Side-chain replacements in a minibinder against a SAP domain-containing protein

The target is a SAP domain-containing protein from Chloroflexota, and its sequence here may represent just one domain: MNIDKLLVECRSDDLAHALRELGLPVTGTKPQRIERLVQHHVGGGATSDILGALKPEDLRRAAKAIKFEGA

The binder is an 81-residue minibinder with this starting sequence: SREVREAKKIIRDVGIENPDLIIVFLDLFEDEIDIFLEALAEVLVEEEPSESLFREIIEKVKNRVSEEDFERFLEFLEEAQ

Predicted complex (target, then binder):
Amino acid sequence: MNIDKLLVECRSDDLAHALRELGLPVTGTKPQRIERLVQHHVGGGATSDILGALKPEDLRRAAKAIKFEGA
Amino acid sequence: SREVREAKKIIRDVGIENPDLIIVFLDLFEDEIDIFLEALAEVLVEEEPSESLFREIIEKVKNRVSEEDFERFLEFLEEAQ
Repeated sequence: MNIDKLLVECRSDDLAHALRELGLPVTGTKPQRIERLVQHHVGGGATSDILGALKPEDLRRAAKAIKFEGA
Repeated sequence: SREVREAKKIIRDVGIENPDLIIVFLDLFEDEIDIFLEALAEVLVEEEPSESLFREIIEKVKNRVSEEDFERFLEFLEEAQ
């Protein structure tokens, strides 16, 4: 369930990129994009596949945000 | 495996010189900890970090995972060499 903590720290455009890479619907608000990625993960999508769909710079930015916010 | 290859790419992108960020990803892979630990072990062997950096990463993993998972990590390190 920790993947949602990372996704919350991503920008909506970064989430759109990840959805596109996974072949999932791209439209919607940031919460809707997050929920779609979370549901993909719950449905058996590997953590590495979801995180790998994010760009390296987006991953680092989100990880730093988690580290500093203490989430 | 494909999952390990992808995890190694994530670890390389984060950079092992950032141990505090590596720990964030260790938590993110909690449901697939064996994938992450195998990938981390392989990257550590491949990149040959300084002794002090290597020790710091090992200690952080030890303090974050179960004894069973840590023993598995040590096995991955041995296998990667």

The site on the target is mostly helical. It includes the nonpolar L6, L51, P56, L59, A63 and I66, the polar N2, T47 and S48, and the charged D49, R60, K64 and K67. The binder faces it with its first two helices and a loop. All structures and binding effects described here are predicted by computation rather than measured. Each design is made from and compared with the template, the best design so far, which at first is the starting sequence.

The first design carries I10V in binder helix 1, where isoleucine rests against target S48 and L51. Predicted affinity is essentially unchanged, and the template stays. Valine keeps only the contact with target L51, which binder L28 no longer reaches. In this setting, losing a methyl group appears tolerable.

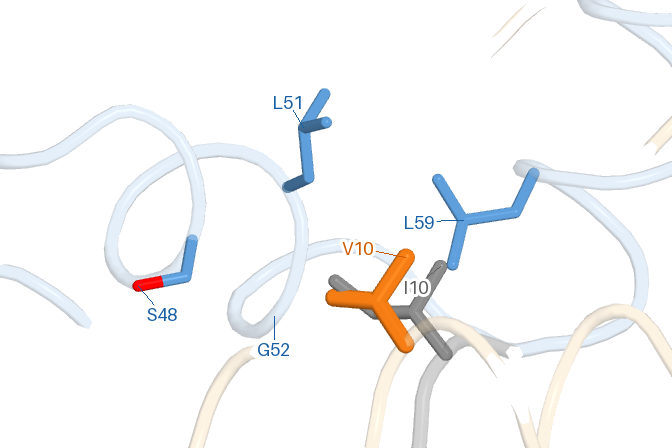
I10V, with the old side chain in gray, the new one in orange, and target S48, L51, G52 and L59 in blue. Here and below, any dashes link polar atoms that lie close in one sampled model; some don't hold up in repeat predictions, and the text doesn't count them.

The next design combines I10Q at that position with E32M, replacing a loop glutamate that contacts target T47 and hydrogen-bonds to its side chain and backbone. It is predicted to bind far worse. No reliable pose emerges. A polar amide beside a leucine and the removal of hydrogen-bonding groups could each be responsible.

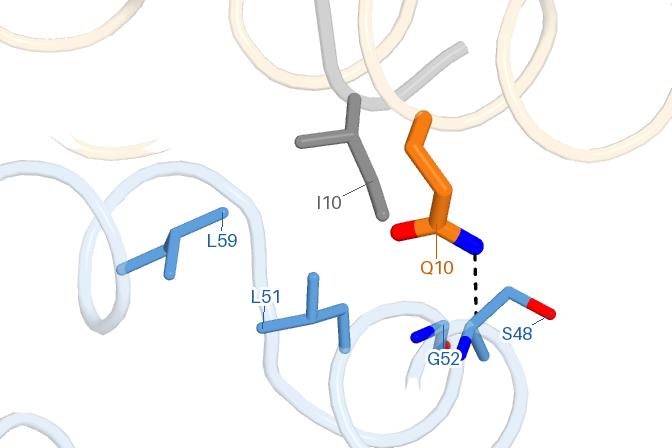
I10Q beside target S48, L51, G52 and L59.

L21K replaces a helix 2 leucine that lies against target A63, K64 and K67. The design underperforms badly in silico and cannot be placed on the target with confidence. A likely reason is that it trades nonpolar packing for a positive charge beside two lysines.

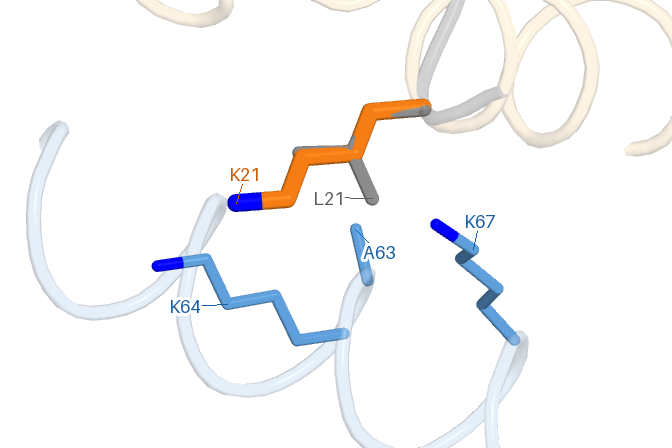
L21K laid onto the template's pose, with target A63, K64 and K67.

R2N and E30Y together replace an arginine salt-bridged to target D49 and a loop glutamate hydrogen-bonded to target N2. Predicted affinity is lower. The pose is uncertain, and the loss of either polar interaction may contribute.

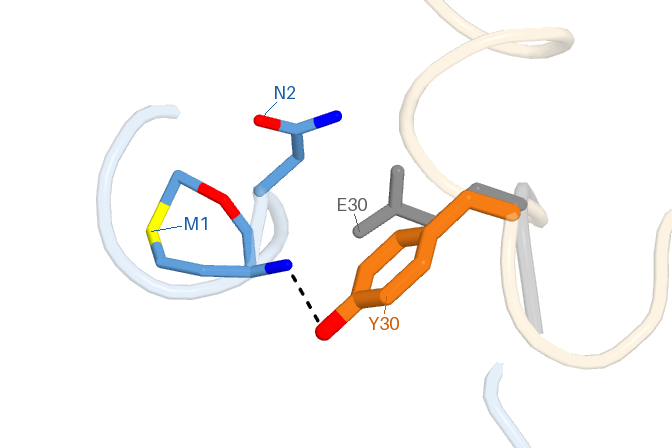
E30Y near target M1 and N2.

F25Y adds a hydroxyl to a helix 2 ring that touches target L51, L59 and A63. This design is predicted to bind far better and becomes the template. Tyrosine retains target L59 and A63 but leaves L51, while binder E30 gains packing against target N2 and a hydrogen bond to its backbone. The hydroxyl has no evident partner, so the benefit may be indirect.

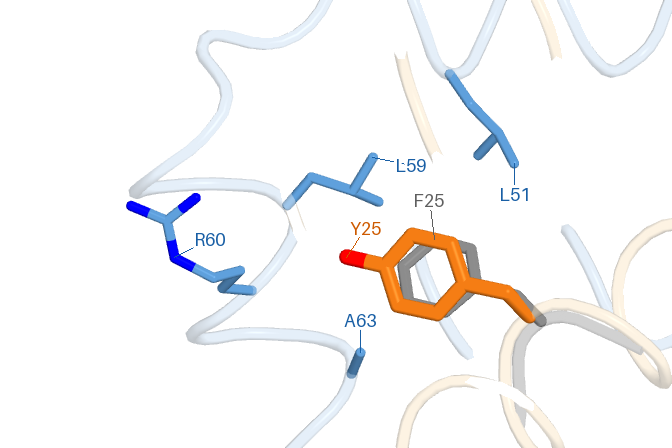
F25Y among target L51, L59, R60 and A63.

L21A shortens the leucine that, in this template, contacts target A63 and K64. Predicted affinity is far lower, with no dependable pose. Since alanine adds no charge, this result and L21K together suggest that the leucine's nonpolar bulk matters.

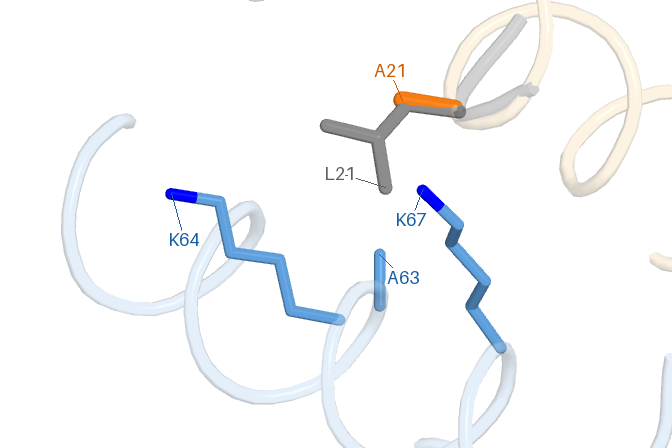
L21A laid onto the template's pose, with target A63, K64 and K67.

I10V is now made alongside binder Y25, again trimming the isoleucine that meets target S48 and L51. This time the design is predicted to bind far worse. Valine keeps only target L51, as before, so its contacts do not explain the difference. A replacement tolerated in one template can be costly in another.

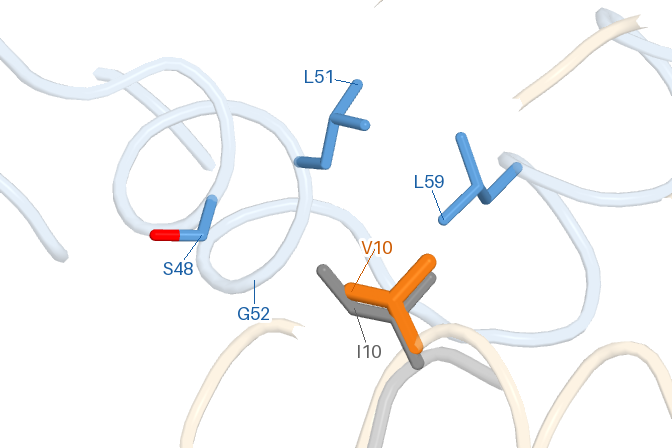
I10V with target S48, L51, G52 and L59.

Another design pairs I10V with E6K, changing a helix 1 glutamate that only grazes target S48 and D49. It underperforms the template by a wide margin in silico. Lysine forms a salt bridge with target D49, and binder Y25 gains contact with target L51 and a hydrogen bond to the backbone of target L59. However, valine again misses target S48, and binder E30 loses its packing against target N2. The additions apparently cannot offset the shorter side chain.

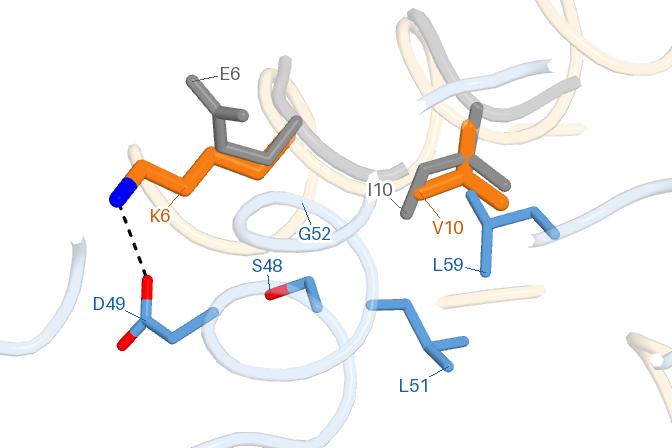
I10V and E6K with target S48, D49, L51, G52 and L59.

I10T and Y25V shrink both the isoleucine on target S48 and L51 and the tyrosine on target L59 and A63. The pair is predicted to bind worse. Threonine holds target L51, the new valine just brushes it, and binder V14 reaches target L59. Reduced packing is a plausible cause, though it cannot be assigned to either replacement.

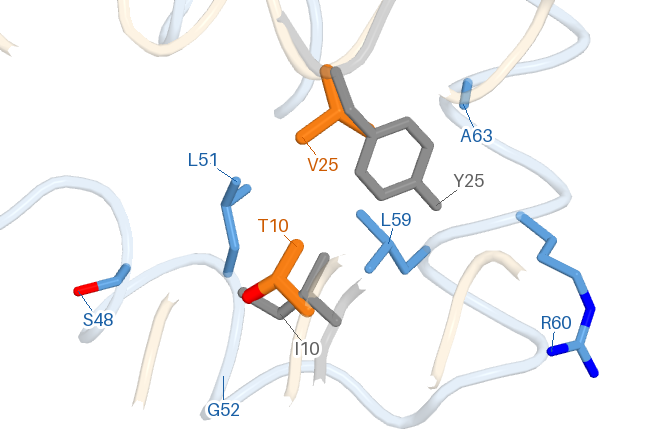
I10T and Y25V with target S48, L51, G52, L59, R60 and A63.

E6K is next combined with Y25L, replacing the glutamate near target S48 and D49 and the tyrosine against target L59 and A63. The design outperforms the template in silico, and both replacements are carried forward. Lysine makes a salt bridge with target D49, while leucine lightly touches target L51. Binder I10 gains target G52 and binder V14 gains target L59, although binder E30 loses its packing and backbone hydrogen bond with target N2. Better charge pairing and closer seating of helix 1 may both help, but neither replacement is tested alone.

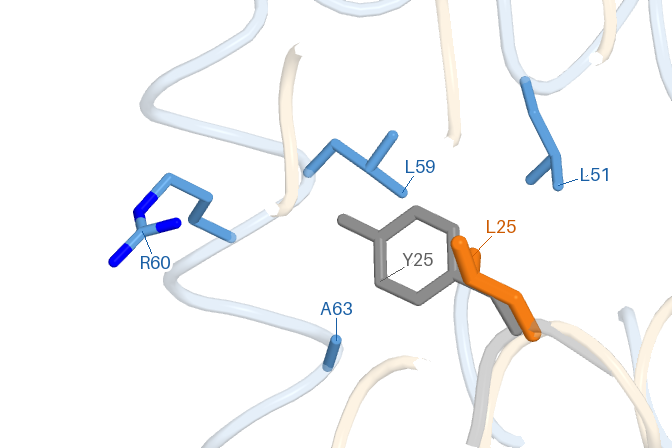
Y25L among target L51, L59, R60 and A63.

L25E puts a carboxylate in place of the leucine that skims target L51. Predicted affinity is far lower, and the model finds no convincing pose. Although the leucine makes little direct contact, its surroundings are nonpolar, and burying a charge there is probably expensive.

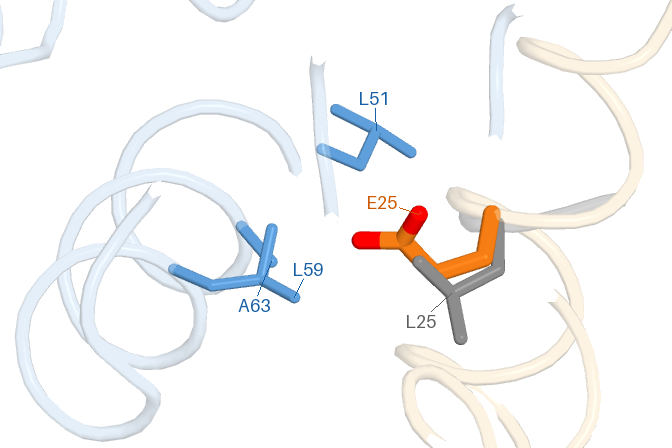
L25E laid onto the template's pose, with target L51, L59 and A63.

E3W replaces a helix 1 glutamate in marginal contact with target A46 and S48. The design is predicted to bind much worse. Tryptophan lies against target A46 and D49, and binder E32 also reaches target A46, but binder R2 loses its salt bridge to target D49. The large ring may crowd out that charge pair.

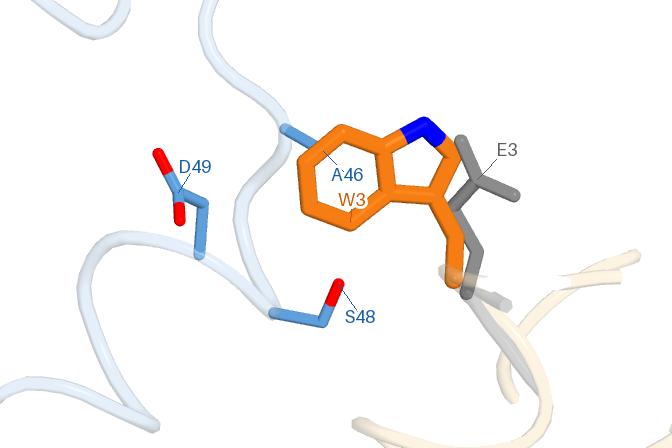
E3W beside target A46, S48 and D49.

I10S and D13Y change the isoleucine covering target S48, L51 and G52 and an aspartate resting on target P56. Together they lower predicted affinity. Serine only grazes target L51, G52 and L59, whereas tyrosine spans target P56 and L59. Binder K6 adds packing against target S48 and D49, and binder E30 hydrogen-bonds to the backbone of target N2. Losing the isoleucine may outweigh these gains, though the tyrosine's own effect is unknown.

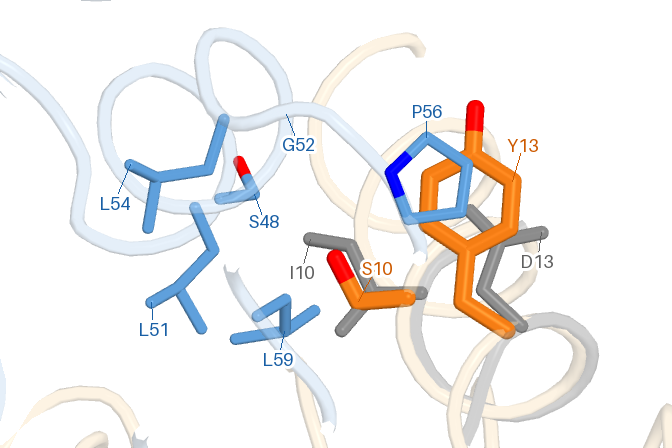
D13Y and I10S with target S48, L51, G52, L54, P56 and L59.

L25Y restores tyrosine where leucine brushes target L51, and the accompanying F29H replaces a helix 2 ring seated on target T47, S48 and L51. In silico, the design underperforms severely and has no trustworthy pose. Because tyrosine was accommodated earlier, the more polar histidine is the likelier cause, but the pair does not establish this.

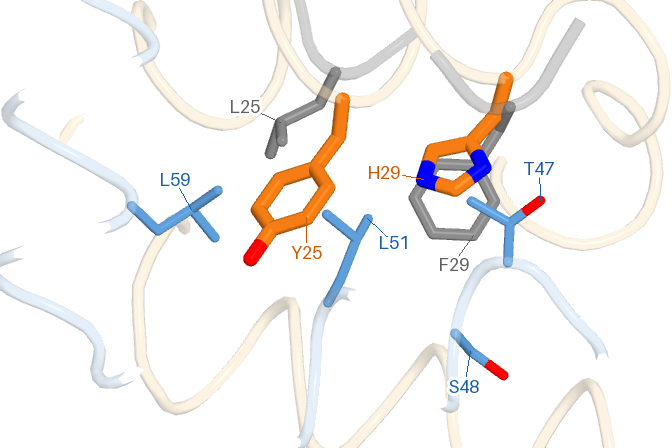
F29H and L25Y with target T47, S48, L51 and L59.

F29L alone exchanges that same ring for a smaller nonpolar side chain. Predicted affinity is much lower. Leucine still meets target T47, S48 and L51, but the pose shifts. Binder R2 loses its salt bridge to target D49, binder V24 its packing against target K67, and binder D27 its backbone hydrogen bond to target N2. The phenyl ring seems to set how the whole binder sits.

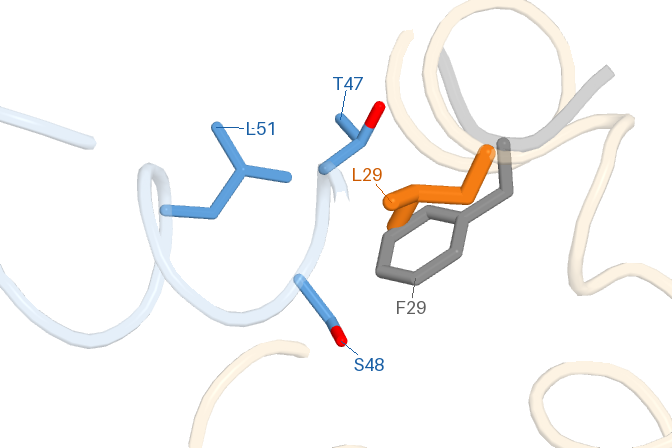
F29L against target T47, S48 and L51.

D13R reverses the charge of the aspartate that touches target P56. The design is predicted to bind about equally well, so the template is kept. The arginine retains that contact and hydrogen-bonds to the backbones of target G52 and L54 and, through its own backbone, to target R60. Binder E30 also bonds to the backbone of target N2. Meanwhile, binder R2 loses target D49 and binder I10 loses target G52, so gains and losses may cancel.

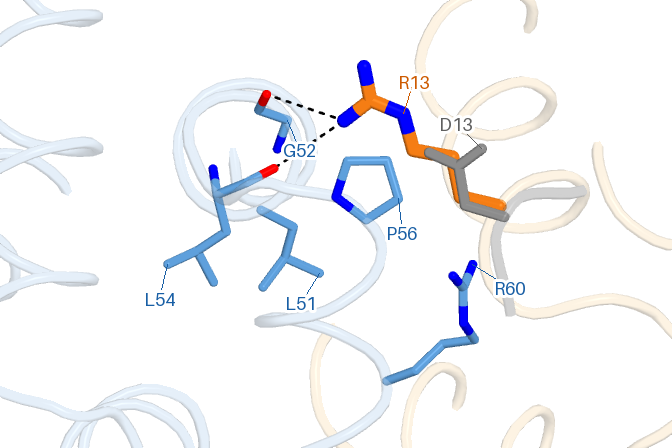
D13R with target L51, G52, L54, P56 and R60.

The best design overall differs from the start by E6K and F25L. It has a confidently modelled interface and is predicted to bind far better than the start. Its sequence is: SREVRKAKKIIRDVGIENPDLIIVLLDLFEDEIDIFLEALAEVLVEEEPSESLFREIIEKVKNRVSEEDFERFLEFLEEAQ

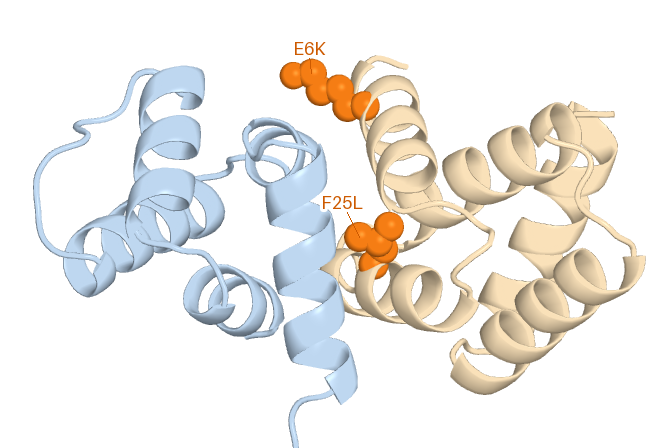
The final complex, with the target in pale blue, the binder in pale orange, and the side chains changed by E6K and F25L as orange spheres.

Against this target, the predictions favor a binder with a well-fitted nonpolar core. Binder I10 and F29 cover target S48 and L51, binder L21 and V24 lie along target A63 and K67, binder V14 meets target L59, and binder L28 reaches target L6 and L51. Among the side chains tried, isoleucine is preferred at binder position 10, leucine at 21 and phenylalanine at 29. Position 25 does well with tyrosine, or with leucine when K6 is present.

Around that core, the favored design places positive R2 and K6 beside target D49, negative D20 beside target K67, and hydrogen bonds from E32 to target T47 and from the D27 backbone to target N2. The predictions argue against smaller or more polar side chains at binder positions 10, 21 and 29, a negative charge at 25, and a bulky ring at 3. They also suggest judging any added contact by the existing ones it displaces.